# Reshaping an antibody against phosphoribosyl-ATP pyrophosphatase

The binder, an antibody Fv, covers several helices and an adjoining loop on phosphoribosyl-ATP pyrophosphatase from Bacillota, a surface that mixes charged and hydrophobic side chains. Nothing here is measured in the lab: all structures and binding outcomes are computational, predicted by a model.

Target: MEDVLTELYEVVTQRHENPQEGSYTCYLFDQGLDKILKKVGEESAETIIAAKNGIKEDTVGEISDLLFHLVVMMKNEGITPDDVKAELSKRHQKSGNLKKFHQVDKNT

Starting binder: VH: EVQLQQSGTVLARPGASVKMSCEASGYKGKLFGIHWVKQRPGQGLEWIGAIYPEEGFPSYIQKFKGKAKLTAVTSTTSVYMELSSLTNEDSAVYYCTLSFPFGEFGYWGQGTLVTVSA VL: EIVLTQSPVTLSVTPGDSVSLSCRASRDVGYSLHWFQQTSHESPRLLIKYASELQSGIPSRFSGSGSGTDFTLSINSVETEDFGMYFCQQTFYYPLTFGGGTKLEIK

Binder residues are marked HC (heavy chain) or LC (light chain), and unmarked residues belong to the target. Numbering is sequential along each chain. Every candidate is built from and compared with the parent, the best design so far.

## CDR-L3 and the target loop

Q: What happens with alanine in place of HC Leu31, arginine in place of HC Pro101 and leucine in place of LC Tyr94?

A: The candidate scores below the parent and cannot be placed reliably. Originally, both HC residues rest on Phe68, while LC Tyr94 lies along the loop from Gln20 to Ser23. Any of the swaps could be responsible.

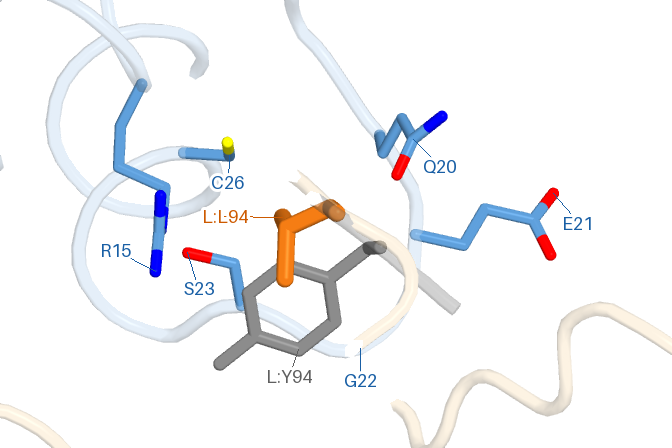
Leucine in place of LC Tyr94 near Arg15 and Gln20 to Ser23, with the old side chain gray, the new orange and target residues blue. Here and below, any dashes link polar atoms that lie close in one sampled model; the description keeps to bonds found in a majority of the models.

Q: How does serine fare in place of LC Tyr93?

A: It is predicted to bind more weakly, with an uncertain pose. The tyrosine only brushes Gln14, Arg15 and Gln20, so its contacts hardly explain the drop.

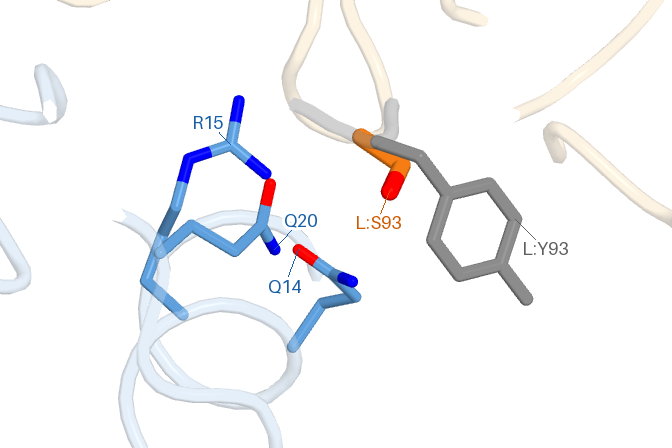
Serine in place of LC Tyr93, with Gln14, Arg15 and Gln20.

Q: What about tryptophan in place of LC Tyr93?

A: This scores above the parent and takes over that role. Tryptophan settles against Asn18, suggesting that its larger ring reaches surface that tyrosine misses.

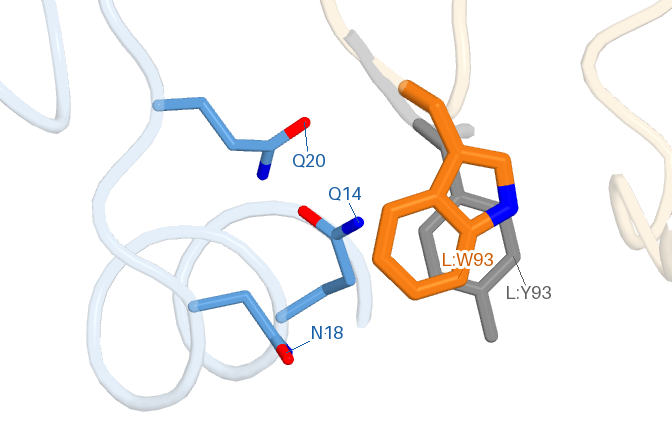
Tryptophan in place of LC Tyr93, with Gln14, Asn18 and Gln20.

## The heavy-chain loops over the helices

Q: What follows from glycine in place of HC Phe32, aspartate in place of HC Pro101 and tyrosine in place of HC Phe102?

A: Predicted binding is far weaker, and no dependable pose emerges. The original residues cover Tyr24, Phe68, Leu8 and Val11. Removing a ring and adding polar groups probably suits this greasy surface poorly.

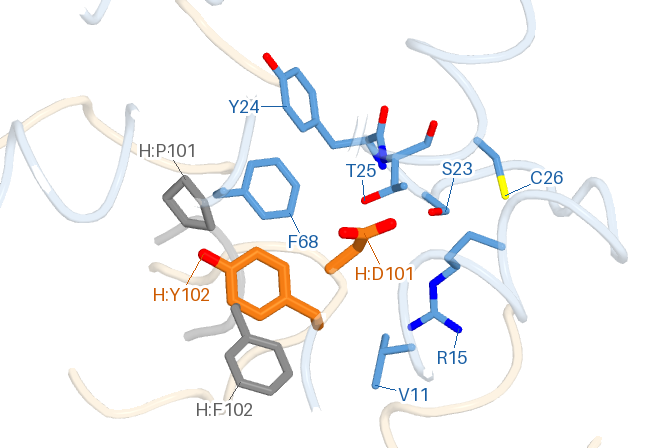
Aspartate in place of HC Pro101 and tyrosine in place of HC Phe102, overlaid on the parent's pose near Val11, Tyr24 and Phe68.

Q: How does serine do in place of HC Pro101?

A: It scores below the parent. Proline lies against Asp65 and Phe68, whereas serine hydrogen-bonds to Asp65. That bond apparently cannot replace proline's nonpolar contact or its stiffening of the loop.

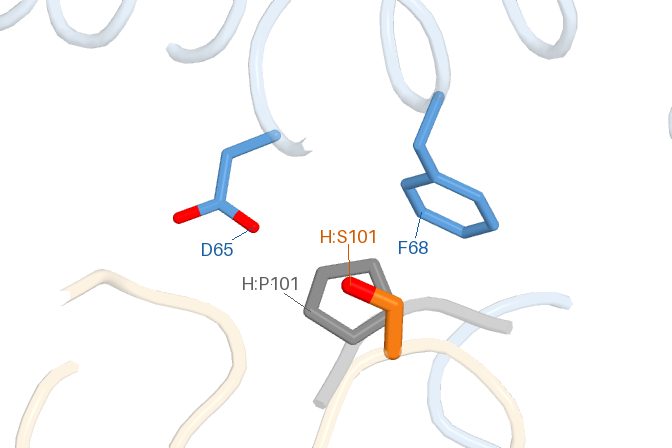
Serine in place of HC Pro101, with Asp65 and Phe68.

Q: What comes of serine in place of HC Lys28, arginine in place of HC Lys30 and aspartate in place of HC Gly103?

A: The candidate is predicted to bind more tightly and becomes the parent. Both lysines only graze the target, as does the serine. HC Arg30, however, lies against Glu46, forms a salt bridge with Glu62 and hydrogen-bonds to Asp65 through backbone. HC Asp103 pairs with Arg15, where glycine had no lasting contact. Matching opposite charges plausibly helps, though no swap is isolated.

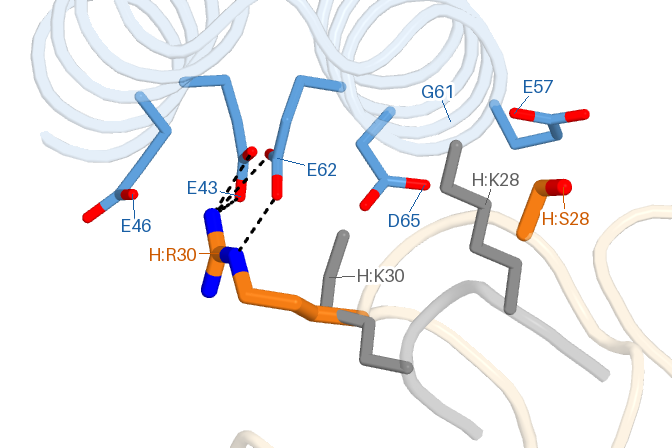
Arginine in place of HC Lys30 and serine in place of HC Lys28 near Glu46, Glu62 and Asp65, with the old binder overlaid on the new pose.

Q: What about tyrosine in place of both HC Arg30 and HC Phe102, with arginine in place of LC Tyr94?

A: This scores far below the parent, with no trustworthy pose. It gives up the charge that pairs with Glu62 and alters the rings facing Leu8 and Gly22, all at once.

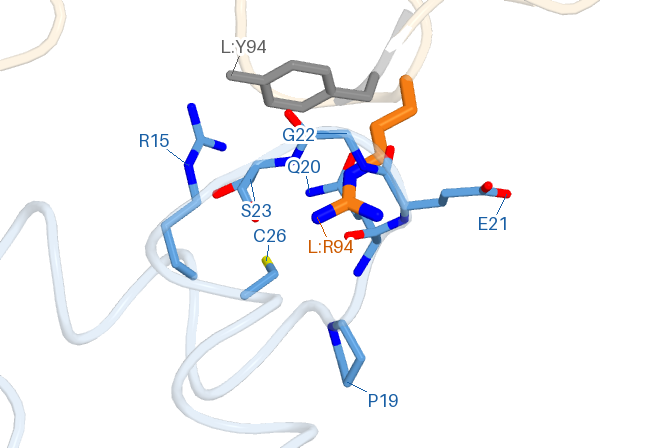
Arginine in place of LC Tyr94, overlaid on the parent's pose near Arg15 and Pro19 to Ser23.

Q: What happens with glycine in place of HC Ser28, tyrosine in place of HC Phe102 and asparagine in place of LC Tyr50?

A: Weaker binding is predicted. HC Phe102 covers Val4, Glu7, Leu8 and Val11, but tyrosine keeps only Leu8 and shifts toward Phe68, perhaps to accommodate its hydroxyl. The other positions have little contact before or after.

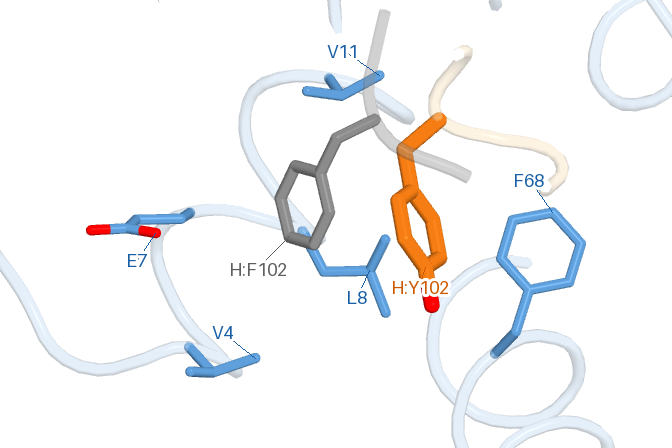
Tyrosine in place of HC Phe102, with Val4, Glu7, Leu8, Val11 and Phe68.

Q: What follows from glycine in place of HC Tyr52, leucine in place of HC Pro101 and histidine in place of LC Tyr50?

A: The candidate scores far below the parent. Glycine abandons Tyr24, leucine keeps Phe68 but loses Leu8, and histidine stays peripheral. HC Glu55 and HC Phe100 also leave Tyr24, so uncovering that ring may be costly.

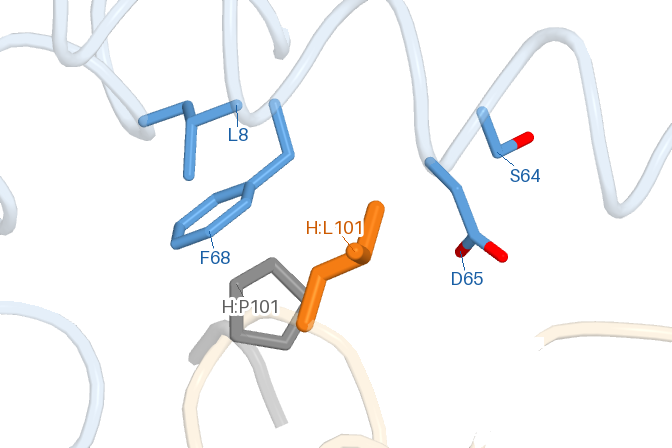
Leucine in place of HC Pro101, with Leu8, Asp65 and Phe68.

Q: How does leucine fare in place of HC Ser28?

A: It is predicted to bind more weakly. Serine skims Glu57 and Gly61, while leucine finds no stable partner. The salt bridge from HC Arg30 to Glu62 also disappears, suggesting an indirect effect on the loop.

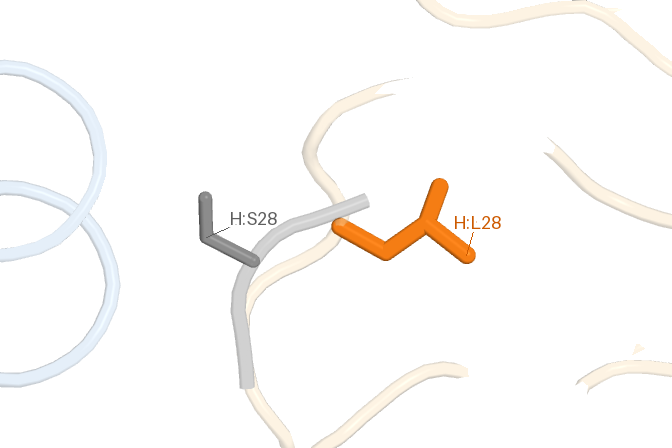
Leucine in place of HC Ser28, with the old binder overlaid on the new pose and no target residue near enough to draw.

## Around Tyr24 and the neighbouring loop

Q: What comes of asparagine in place of HC Gly29, glutamate in place of HC Phe100 and leucine in place of LC Trp93?

A: It scores far below the parent. HC Phe100 spans Tyr24 and Phe68, and glutamate holds neither. Leucine merely brushes Asn18, and asparagine loses glycine's faint contacts.

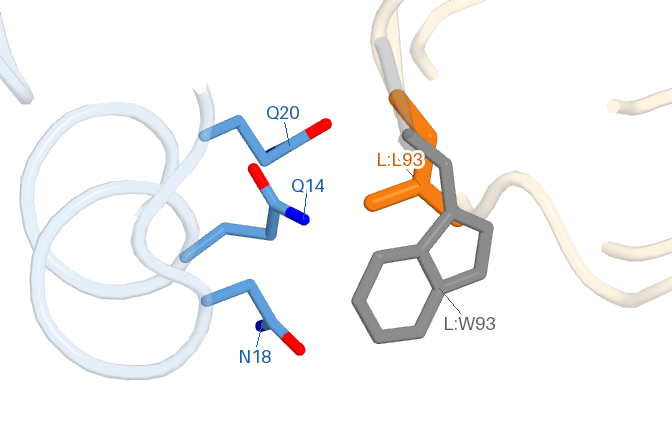
Leucine in place of LC Trp93, with Gln14, Asn18 and Gln20.

Q: What about isoleucine in place of HC Phe100?

A: Much weaker binding is predicted. Isoleucine loses both Tyr24 and Phe68, and HC Pro101 slips off Leu8. Being hydrophobic seems insufficient here, where a flat ring can reach both aromatic partners.

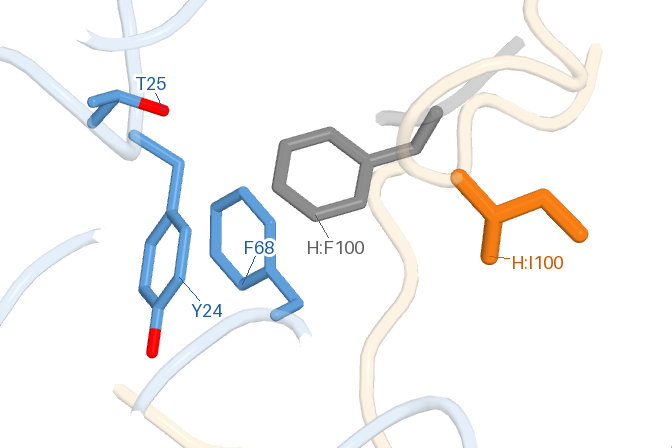
Isoleucine in place of HC Phe100, with Tyr24, Thr25 and Phe68.

Q: How does arginine do in place of LC Tyr94?

A: It scores far below the parent, and its position on the target is uncertain. Tyrosine lies against Gln20, Gly22 and Ser23, with a backbone hydrogen bond to Gln20. A flexible, charged chain probably fits this loop less well, especially near Arg15.

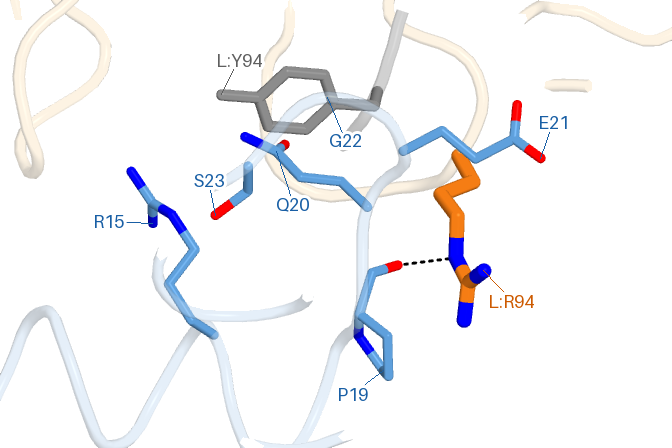
Arginine in place of LC Tyr94, with Arg15 and Pro19 to Ser23.

Q: What happens with lysine in place of HC Pro58 and tyrosine in place of LC Phe92?

A: Tighter binding is predicted, so both swaps carry forward. HC position 58 stays clear of the target, and LC Tyr92 keeps the same backbone hydrogen bonds to Gln14, Arg15 and Gln20. HC Phe57 gains Gly22 and Ser23, but the swapped residues' own contacts leave the improvement unexplained.

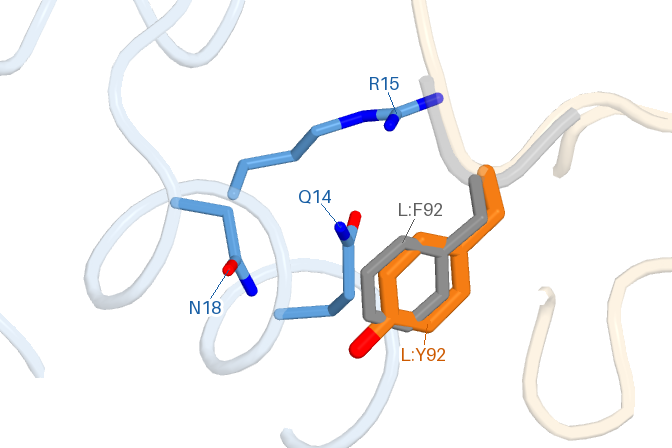
Tyrosine in place of LC Phe92, with Gln14, Arg15 and Asn18.

## CDR-H1, CDR-H2 and their neighbours

Q: What follows from alanine in place of HC Arg30, leucine in place of HC Ser59 and isoleucine in place of HC Phe100?

A: This scores far below the parent and has no reliable pose. The isoleucine is already costly alone. The other swaps remove side chains that bond to Glu43, Glu62 and the Gly22 backbone.

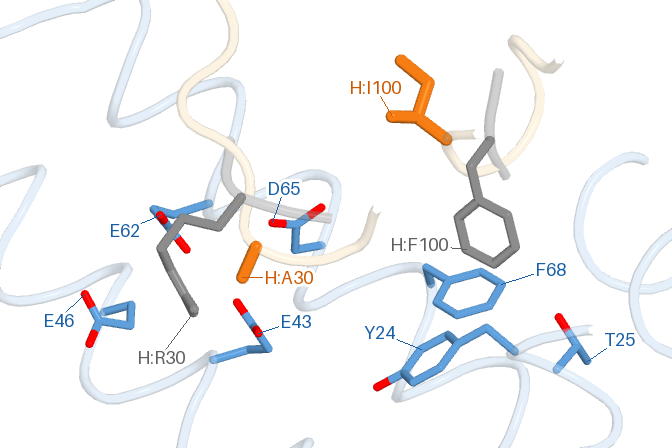
Alanine in place of HC Arg30 and isoleucine in place of HC Phe100, with Tyr24, Glu43, Glu62 and Phe68.

Q: What comes of aspartate in place of HC Leu31, methionine in place of HC Tyr52 and leucine in place of HC Phe100?

A: The candidate is predicted to bind far more weakly. Aspartate trades Tyr24 and Phe68 for a salt bridge with Lys39, uncomfortably near Glu43 and Asp65. Methionine keeps Tyr24. HC Leu100 loses both aromatic partners, as isoleucine does, making it a likely contributor.

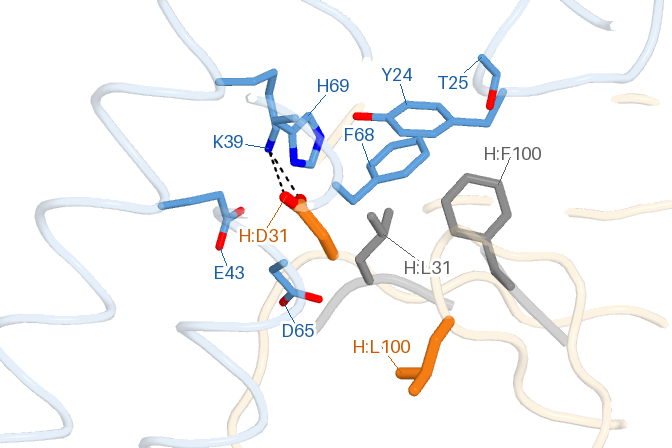
Aspartate in place of HC Leu31 and leucine in place of HC Phe100, with Tyr24, Lys39, Asp65 and Phe68.

Q: What about aspartate in place of HC Glu55, glycine in place of HC Phe102 and tyrosine in place of LC Trp93?

A: It scores below the parent. Aspartate pairs with Lys35 instead of Lys39 and hydrogen-bonds to Tyr24. Glycine leaves the patch around Leu8 almost bare and tyrosine loses Asn18, which may outweigh the new bonds.

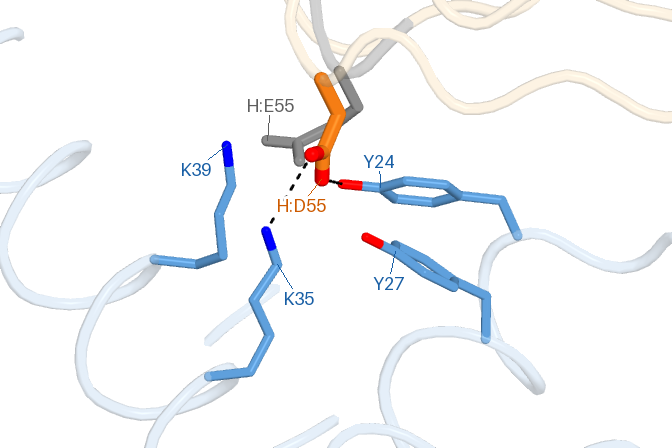
Aspartate in place of HC Glu55, with Tyr24, Tyr27, Lys35 and Lys39.

Q: What happens with arginine in place of HC Ser28, aspartate in place of HC Leu31 and tyrosine in place of HC Phe57?

A: Predicted binding is tighter, and this becomes the parent. Arginine exchanges serine's hydrogen bonds to Glu57 for packing there and a salt bridge with Asp58. Tyrosine adds a hydrogen bond to the Gly22 backbone, while HC Ser59 loses its own. Aspartate again pairs with Lys39 despite acidic neighbours, this time keeping the backbone bond to Asp65. It is thus tolerated in this combination, though its own contribution is unknown.

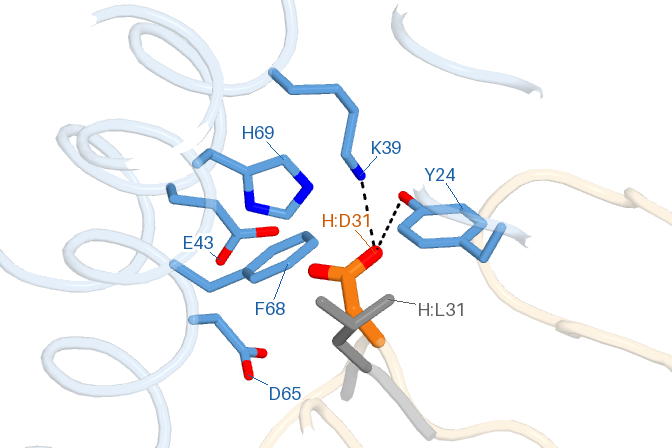
Aspartate in place of HC Leu31, with Lys39, Glu43, Asp65 and His69.

## The whole interface

That last candidate is the best overall, scoring far above the start with a confidently modelled interface.

Final binder: VH: EVQLQQSGTVLARPGASVKMSCEASGYRGRDFGIHWVKQRPGQGLEWIGAIYPEEGYKSYIQKFKGKAKLTAVTSTTSVYMELSSLTNEDSAVYYCTLSFPFDEFGYWGQGTLVTVSA VL: EIVLTQSPVTLSVTPGDSVSLSCRASRDVGYSLHWFQQTSHESPRLLIKYASELQSGIPSRFSGSGSGTDFTLSINSVETEDFGMYFCQQTYWYPLTFGGGTKLEIK

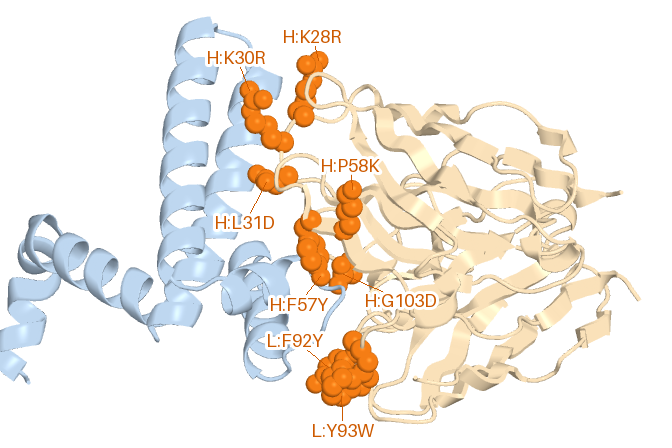
The final complex, with the target pale blue, the binder pale orange and side chains that differ from the start as orange spheres.

The predictions favor phenylalanine at HC 100 against Tyr24 and Phe68, proline at HC 101, tryptophan at LC 93 against Asn18 and tyrosine at LC 94 along the loop. Single swaps support each of these.

From combined swaps, they also favor phenylalanine at HC 102 over Leu8 and Val11, and tyrosines at HC 52 and 57 around Tyr24. Charges appear best matched locally: arginines at HC 28 and 30 facing Asp58, Glu46 and Glu62, and acids at HC 55 and 103 facing Lys39 and Arg15.

The swaps to avoid, by these predictions, are aliphatic side chains at HC 100, arginine at LC 94, serine at HC 101 or LC 93, and leucine at HC 28. Trading close nonpolar contact for a lone hydrogen bond also looks unpromising.